User: The target is an HPt domain-containing protein: MKTPYNYKFINTEYLYGVSENNDFLKKIFSLFKEQVQTLKKELPEFLNTKNYEDLAELIHKAKSSISIFGMTEQAESLKLLEKDIRNSLNPETYKDRIFDFISDCENAVSEIKILENTLS
The starting antibody Fv, numbered sequentially along each chain, is: VH: QVQLVQSGAEVKKPGSSVKVSCKASGGTFGSNTLSWVRQAPGQGLEWMGRIYLVLGITNYAQKFQGRVTITADKSTSTAYMELSSLRSEDTAVYYCARTVRFSYTDYLLRGMAVWGQGTAVTVSS VL: DIQMTQSPSSLSASVGDRVTITCRASQSISKLLSWYQQKPGKAPKLLIYAASNLQSGVPSRFSGSGSGTDFTLTITSLQPEDFATYYCQQRFSDSYTFGQGTKVEIK

The two are predicted to dock like this:
Amino acid sequence: MKTPYNYKFINTEYLYGVSENNDFLKKIFSLFKEQVQTLKKELPEFLNTKNYEDLAELIHKAKSSISIFGMTEQAESLKLLEKDIRNSLNPETYKDRIFDFISDCENAVSEIKILENTLS
Amino acid sequence: QVQLVQSGAEVKKPGSSVKVSCKASGGTFGSNTLSWVRQAPGQGLEWMGRIYLVLGITNYAQKFQGRVTITADKSTSTAYMELSSLRSEDTAVYYCARTVRFSYTDYLLRGMAVWGQGTAVTVSS
Amino acid sequence: DIQMTQSPSSLSASVGDRVTITCRASQSISKLLSWYQQKPGKAPKLLIYAASNLQSGVPSRFSGSGSGTDFTLTITSLQPEDFATYYCQQRFSDSYTFGQGTKVEIK
């Protein structure tokens, strides 16, 4: 019997509802890790250059990706942020909200690595 | 609970530099941002700058731009503040502080809730 | 940087008094304001965030209000442990400036 890890960012029950196939899950994990690297590079760049159209689109795509992992609160936060960006509202808040999301993604990747070690 | 533990007191000469450390104890940093704040004897709090821990991106108060460098080392869970070209006016207690998010969806709900114990830096000839 | 001006700089009060401290920002900061309490030789302690939200473990006699440029911290029955210096701080800009502080002393 393995000692349970208390997952705070990913929802393992939700994720196992998507698939119980370990090879498929490992593929999903790999794709998400790659996407997080892209987000870490491109989100700050679009923000700094005030490329709000591409910023909103990338946030939209990220919202779909994290939903696979049951990250419901982060997905709602991204929904609200996307709406603000597309409506040119509250631009002074974007930086903290984006960097908070990137931090949540890094924490999710760390939890995915722990979960991955439990798969055969 | 994560605690912030800072390096010990330092005595420095004018024109030199000081590097103060801030280590997360009992866990990892965990928060997205960490700030440095100083307080000269008998004076108020003065925000110096912050670092976004995941990306290493910094913002500094205008007064300290060009003299302060804030860094972090994730492998040791330690952040650093280096202040160069020291003057007697830089004599102060230097604090690190971590911003805590009280909500994932309401970006207003955050504050600097976790503080280090402070590091006394004395600049004298 | 956004300038934060506190008033008064100091005050004397008795246990049981109602105390009001104000903080004015040089430009609108929405509700992105925090209040801190600091006792001699100690690190600051977060009391209130986002203008009016009470930090966990802070007594209900503390309250905050305001939006835009004018903010108030109120203590509705001053206790012996409340004698301290209080600071406001804005988080609207990239430079998180503090007010100069208000020292609350026992009368």
């Amino acid at each position: 019997m393995k000692t349970p890890y208390n997952y705070k960012f990913i929802n393992t029950e939700y994720l196992y509802g998507v698939s119980e196939n370990n090879d498929f899950l490992k593929k999903i994990f790999s794709l998400f890790k790659e996407q997080v690297q892209t987000l870490k590079k491109e989100l700050p760049e679009f923000l700094n250059t005030k490329n709000y159209e591409d910023l909103a689109e990338l946030i939209h795509k990220a919202k779909s990706s994290i939903s696979i992992f049951g990250m419901t609160e982060q997905a709602e936060s991204l929904k609200l942020l996307e709406k603000d960006i597309r409506n040119s509202l509250n631009p002074e808040t974007y930086k903290d909200r984006i960097f908070d999301f990137i931090s949540d993604c890094e924490n999710a990747v760390s939890e995915i690595k722990i979960l991955e070690n439990t798969l055969s | 609970q994560v605690q912030l533990v800072q390096s010990g007191a330092e005595v420095k000469k004018p024109g030199s530099s000081v590097k103060v450390s801030c280590k997360a104890s009992g866990g990892t940093f965990g928060s997205n941002t960490l700030s440095w704040v100083r307080q000269a004897p008998g004076q108020g709090l003065e925000w110096m700058g912050r670092i976004y821990l995941v990306l290493g991106i910094t913002n500094y108060a205008q007064k300290f731009q060009g003299r302060v460098t804030i860094t972090a080392d994730k492998s040791t869970s330690t952040a650093y503040m280096e202040l160069s070209s020291l003057r007697s006016e830089d004599t102060a207690v230097y604090y690190c502080a971590r911003t805590v998010r009280f909500s994932y969806t309401d970006y207003l709900l955050r504050g600097m809730a976790v503080w280090g114990q402070g590091t006394a830096v004395t600049v004298s000839s | 940087d956004i300038q934060m001006t506190q008033s008064p700089s100091s005050l004397s009060a008795s246990v049981g008094d109602r105390v009001t401290i104000t903080c004015r920002a040089s430009q609108s900061i929405s509700k992105l304001l925090s209040w801190y309490q600091q006792k001699p030789g100690k690190a600051p302690k977060l009391l209130i965030y986002a203008a009016s939200n009470l930090q966990s473990g802070v007594p209900s006699r503390f309250s905050g209000s305001g939006s835009g440029t004018d903010f108030t911290l109120t203590i509705t029955s001053l206790q012996p442990e409340d004698f301290a210096t209080y600071y406001c701080q804005q988080r609207f800009s990239d430079s998180y400036t503090f007010g100069q502080g208000t020292k609350v002393e026992i009368k």

Expert: All structures and effects here come from computational predictions of the binding interface, not from measurements.

User: Would the heavy R50Y/R110G variant be a stronger or a weaker candidate for binding the target?

Expert: Far weaker, the prediction suggests. In the starting design, heavy R50 forms a salt bridge with target D96, though it lies near the like charge of K95, and heavy R110 pairs with target D100. The variant cannot be placed reliably, plausibly because both acids lose an arginine partner. The starting design remains the running best.

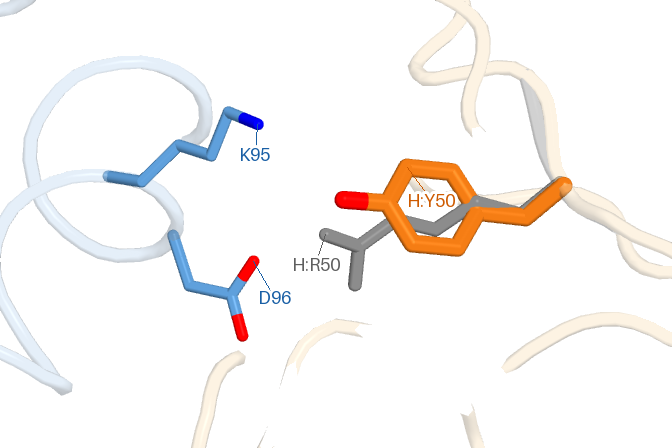
Heavy R50Y is laid onto the earlier pose, with the old side chain gray, the new one orange and target K95 and D96 blue. Dashes in these pictures mark polar contacts in a single prediction; the text goes by what most predictions agree on, which may be fewer bonds.

User: Does heavy L108Y with light S95L leave binding unchanged?

Expert: No, predicted binding goes up. Neither original residue holds a steady contact. Heavy Y108, in CDR-H3, only grazes target N90, and light L95 stays unengaged. Elsewhere, heavy Y107 gains packing and a hydrogen bond with target D96, while light R91 loses its salt bridge to it, so the benefit may be indirect. Both mutations enter the running best.

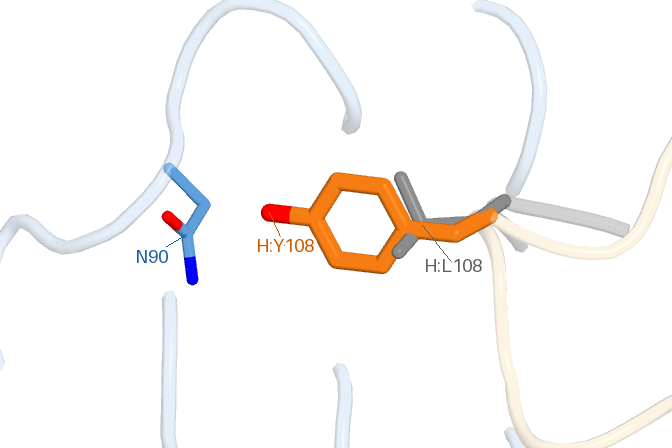
Heavy L108Y is shown with target N90.

User: Before I order heavy N32Y with light R91Y, does the pair hurt binding?

Expert: Yes, modelled binding suffers. Heavy N32 in CDR-H1 rests against target S103 and light R91 in CDR-L3 brushes target D96, but neither tyrosine finds a lasting partner. CDR-H2 also loses packing with target K40, K95 and S103, suggesting that the rings disturb the fit. Neither is kept.

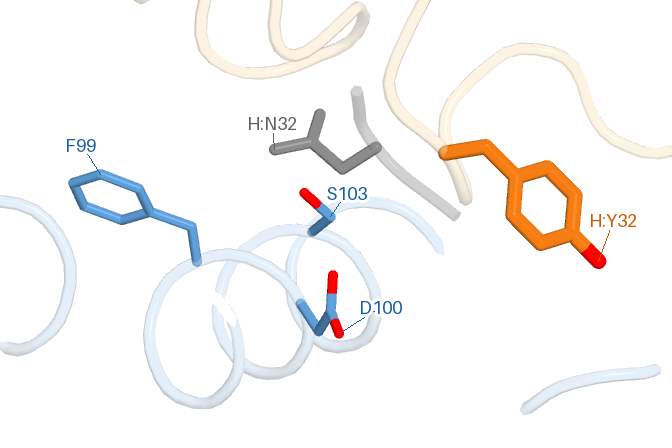
Heavy N32Y is shown with target F99, D100 and S103.

User: Evaluate the effect of heavy Y52H/N59L on affinity.

Expert: Predicted affinity falls sharply. In CDR-H2, heavy Y52 lies against target K95, D96 and F99 and hydrogen-bonds to D96, whereas the smaller histidine only skims F99, D100 and S103. Leucine cannot replace the hydrogen bond from heavy N59 to target K95. Either loss could matter, and the running best stands.

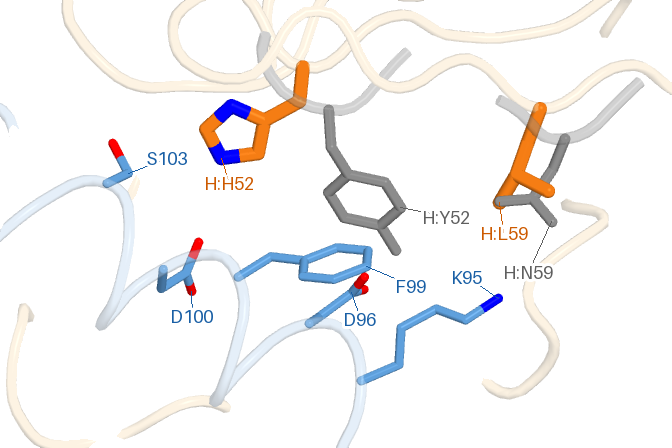
Heavy Y52H/N59L is shown with target K95, D96, F99, D100 and S103.

User: Is heavy N32E/T105D a poorer binder than the running best?

Expert: Yes, it is predicted to be poorer. Heavy E32 gives up the contact with target S103, although heavy S31 picks it up. Heavy T105 touches target E76 and L80, while the aspartate sits against E73 and E76. Adding negative charge beside those acids is probably unfavorable. Both mutations are dropped.

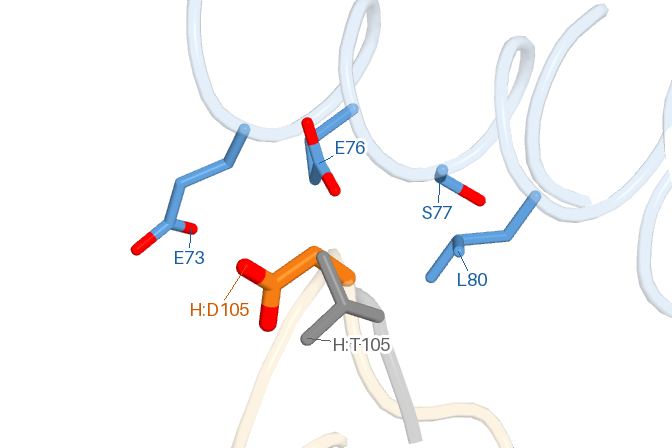
Heavy T105D is shown with target E73, E76, S77 and L80.

User: If I introduce heavy R50K/Y107T, what happens to binding?

Expert: Computed binding stays about the same. Heavy K50 avoids the arginine's close approach to target K95. Heavy T107 keeps the tyrosine's contacts with target T93 and R97 but lets go of D96, which regains its salt bridge with light R91. Heavy R101 loses its bridge to target D100. Gains and losses may cancel, and the running best is unchanged.

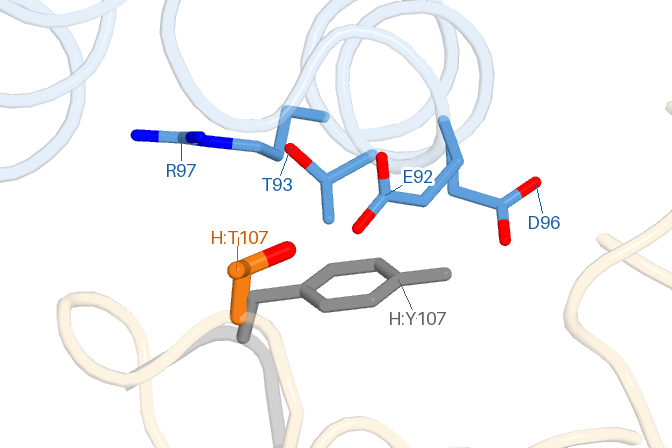
Heavy Y107T is shown with target E92, T93, D96 and R97.

User: Would heavy T33I/I57E make a stronger or a weaker candidate?

Expert: Stronger, according to the prediction. Heavy I33 settles against target D96, where the threonine has no regular contact. Heavy E57 preserves the isoleucine's packing with target F99 and adds a salt bridge to K95, a sensible match for an aromatic ring beside a positive charge. This step cannot separate the two contributions, and both mutations join the running best.

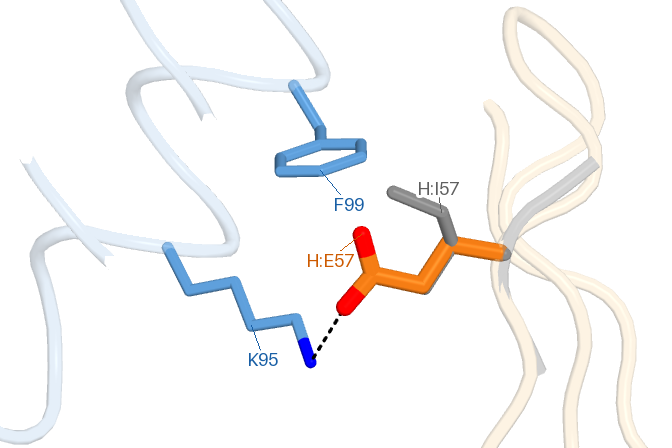
Heavy I57E is shown with target K95 and F99.

User: Does heavy Y52R/R101H leave binding unchanged?

Expert: No, predicted binding drops steeply. The pair removes the heavy Y52 ring from target K95, D96 and F99, along with the salt bridges from heavy R101 to target D100 and D104. A shorter, mostly neutral histidine is unlikely to replace those bridges, but the variant has no dependable pose to inspect. It is discarded.

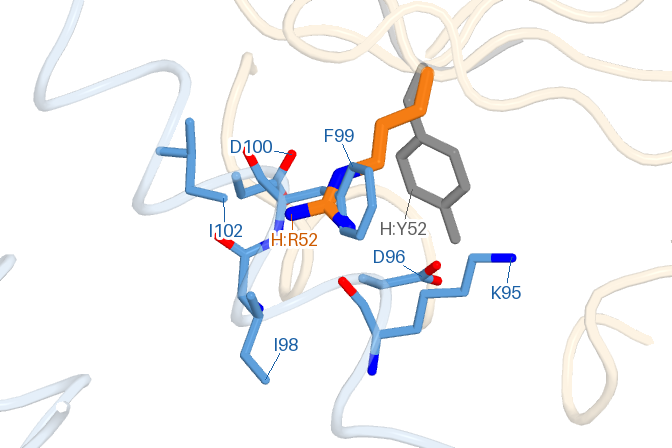
Heavy Y52R is laid onto the earlier pose near target K95, D96, F99 and D100.

User: Before heavy Y52R with light D94E goes on the order sheet, does it hurt binding?

Expert: Yes, binding is expected to suffer. Heavy R52 still touches target K95, D96 and F99, and replaces the hydrogen bond to D96 with a salt bridge, but it brings positive charge close to K95. Light E94 retains the aspartate's bridge to that lysine. Repulsion or the missing ring may be responsible, though the light mutation could contribute. Neither is carried forward.

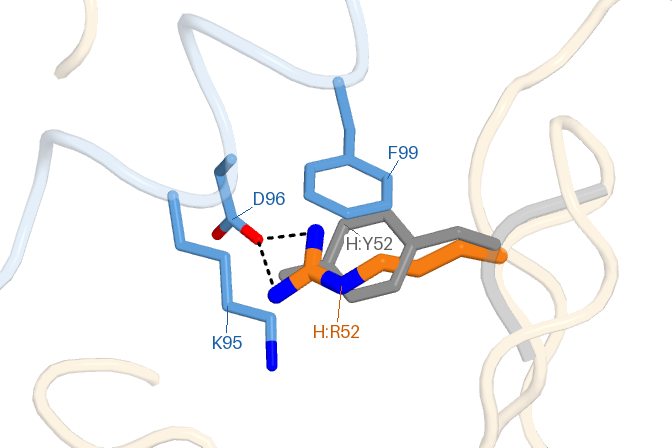
Heavy Y52R is shown with target K95, D96 and F99.

User: How does heavy E57T with light L95A affect affinity?

Expert: There is no discernible effect on predicted affinity. Heavy T57 loses the salt bridge to target K95 but stays against F99, so that bridge seems dispensable here. Light position 95 makes no stable contact as either leucine or alanine. The running best keeps heavy E57 and light L95.

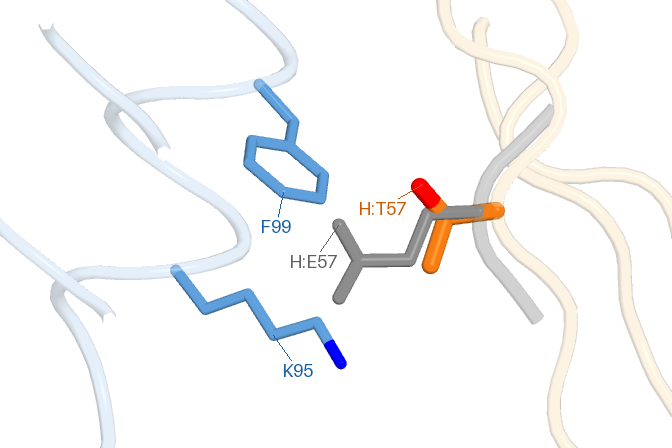
Heavy E57T is shown with target K95 and F99.

User: Is heavy F29S/Y107P a poorer binder than the running best?

Expert: No, it is modelled as a better one. Heavy P107 holds on to target T93 and R97 while giving up the tyrosine's contacts with D96. Its neighbor, heavy Y108, now lies against target N90 and T93 and hydrogen-bonds to E92, although heavy R50 and R101 lose their bridges to target D96 and D100, respectively. Proline may shape CDR-H3 favorably, but heavy F29S, with no steady contact before or after, could act indirectly. Both enter the running best.

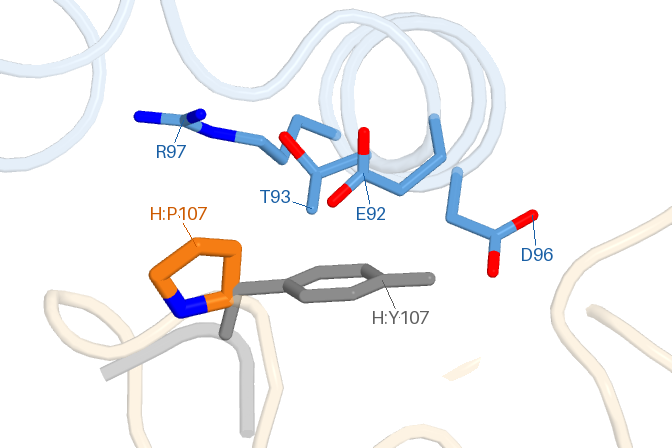
Heavy Y107P is shown with target E92, T93, D96 and R97.

User: What happens to binding if I introduce heavy N32R/P107K?

Expert: Predicted binding decreases greatly. Heavy R32 trades the asparagine's hydrogen bonds to target D100 and the F99 backbone for salt bridges with D100 and D104. Heavy K107 still touches target T93 and R97 and bridges to D84, but puts its charge beside the positive R97. Heavy Y108 also loses its bond to target E92. Repulsion and an altered loop may outweigh the new bridges, and the running best stands.

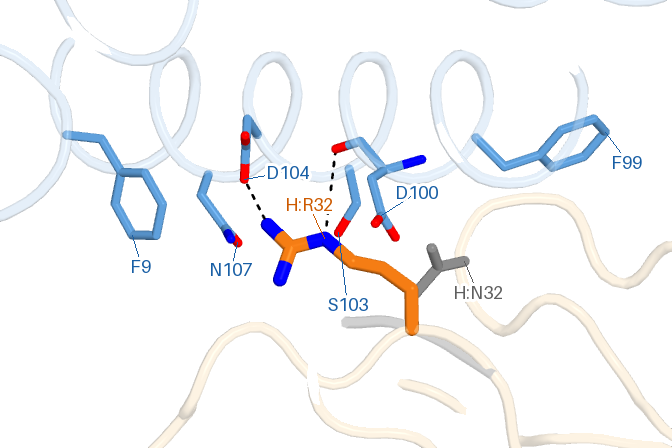
Heavy N32R is shown with target F99, D100, S103 and D104.

User: Would heavy I33T/L109A be a stronger or a weaker candidate?

Expert: Neither; it is predicted to be about equivalent. Restoring heavy T33 removes the packing with target D96, and heavy position 109 has no consistent partner either way. Heavy Y108 and light S30 gain contacts with target E92, which may compensate. Neither mutation is adopted.

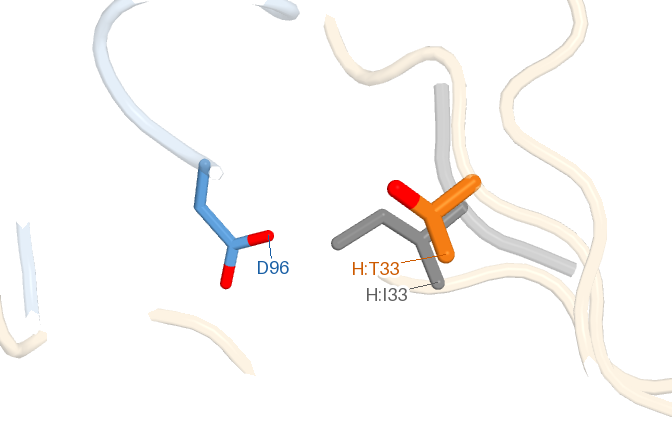
Heavy I33T is shown with target D96.

User: Does heavy R101G/Y104W leave binding unchanged?

Expert: No, computed binding is far weaker. In CDR-H3, heavy R101 rests on target D100 and bridges to D104, while heavy Y104 lies against target E73 and Q74 and makes a backbone hydrogen bond to S77. Glycine removes a charge and may loosen the loop, and tryptophan adds bulk. Without a reliable pose for the variant, the cause stays open. Both are dropped.

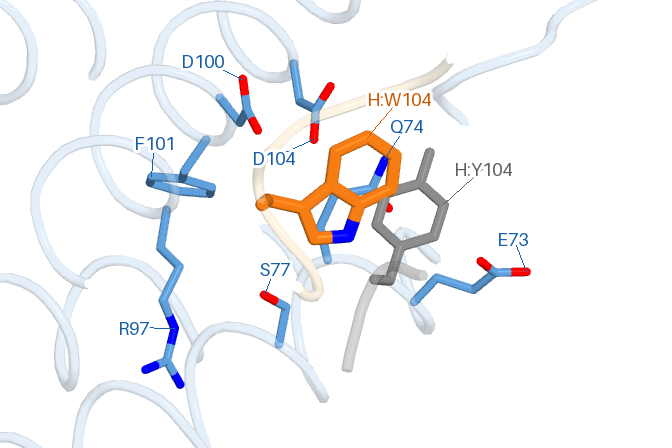
Heavy Y104W is laid onto the earlier pose near target E73, Q74, S77 and D104.

User: Before I order heavy I33T/Y108L, does it hurt binding?

Expert: No, the predicted effect is essentially neutral. Heavy T33 loses touch with target D96, and heavy L108 gives up the tyrosine's contacts with target N90, E92 and T93. Heavy E57 and N59 gain contacts with target K95, possibly offsetting this. The running best keeps heavy I33 and Y108, though neither appears essential.

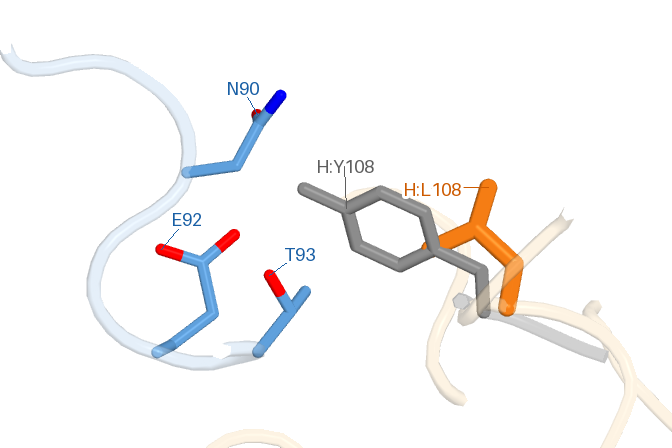
Heavy Y108L is shown with target N90, E92 and T93.

User: Evaluate the effect of heavy I33R/R50Y on affinity.

Expert: Modelled affinity is about the same. Heavy R33 turns packing against target D96 into a salt bridge, and heavy Y50 replaces a like-charge encounter with target K95 by a hydrogen bond. Both look favorable, and the contacts do not explain the lack of gain, unless heavy R101 losing its packing with target D100 offsets them. The running best stands. Tolerance of heavy R50Y here hints that heavy R110G drives the loss in the first step, although the surrounding residues differ.

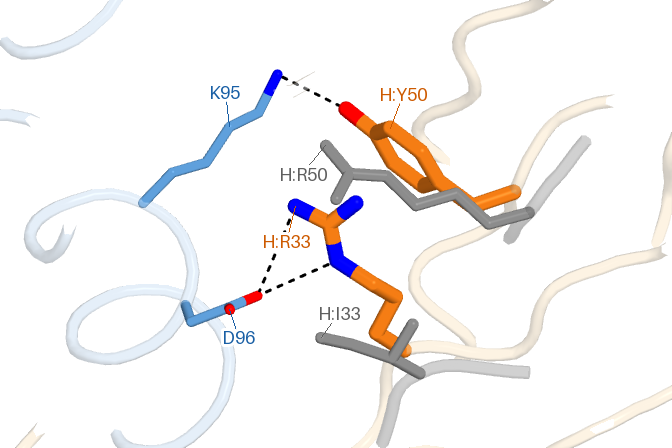
Heavy I33R/R50Y is shown with target K95 and D96.

User: Which design is best overall?

Expert: The one carrying heavy F29S/T33I/I57E/Y107P/L108Y and light S95L, which has a confidently modelled interface and is predicted to bind far better than the start: VH: QVQLVQSGAEVKKPGSSVKVSCKASGGTSGSNILSWVRQAPGQGLEWMGRIYLVLGETNYAQKFQGRVTITADKSTSTAYMELSSLRSEDTAVYYCARTVRFSYTDPYLRGMAVWGQGTAVTVSS VL: DIQMTQSPSSLSASVGDRVTITCRASQSISKLLSWYQQKPGKAPKLLIYAASNLQSGVPSRFSGSGSGTDFTLTITSLQPEDFATYYCQQRFSDLYTFGQGTKVEIK

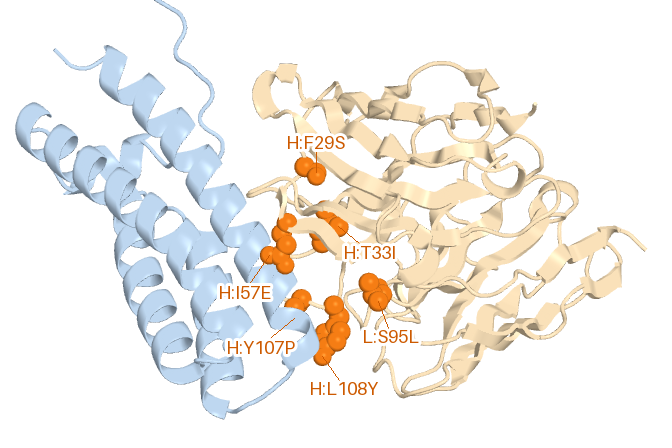
The final complex has the target in pale blue, the binder in pale orange and the mutated side chains as orange spheres.

User: What does this target want from a binder?

Expert: The predictions favor covering target F99 and its helical neighbors with a tyrosine at heavy 52 and hydrophobic side chains at heavy 54 and 55. Around them, they favor arginines at heavy 101, heavy 110 and light 91 facing target D104, D100 and D96, and an acid at light 94 facing target K95. Heavy 57 reaches target F99 as either glutamate or threonine. Compact heavy N32 and T105 and aromatic heavy Y104 look worth retaining, as does heavy P107 against target T93 and R97, while heavy 33, 50 and 108 appear more tolerant.

Because the mutations come in pairs, these single-position preferences are inferences. The predictions argue against replacing heavy Y52, removing the CDR-H3 arginines at heavy 101 or 110, enlarging heavy N32, or adding like charges beside target E73, E76, K95 or R97, even when a new salt bridge comes with them.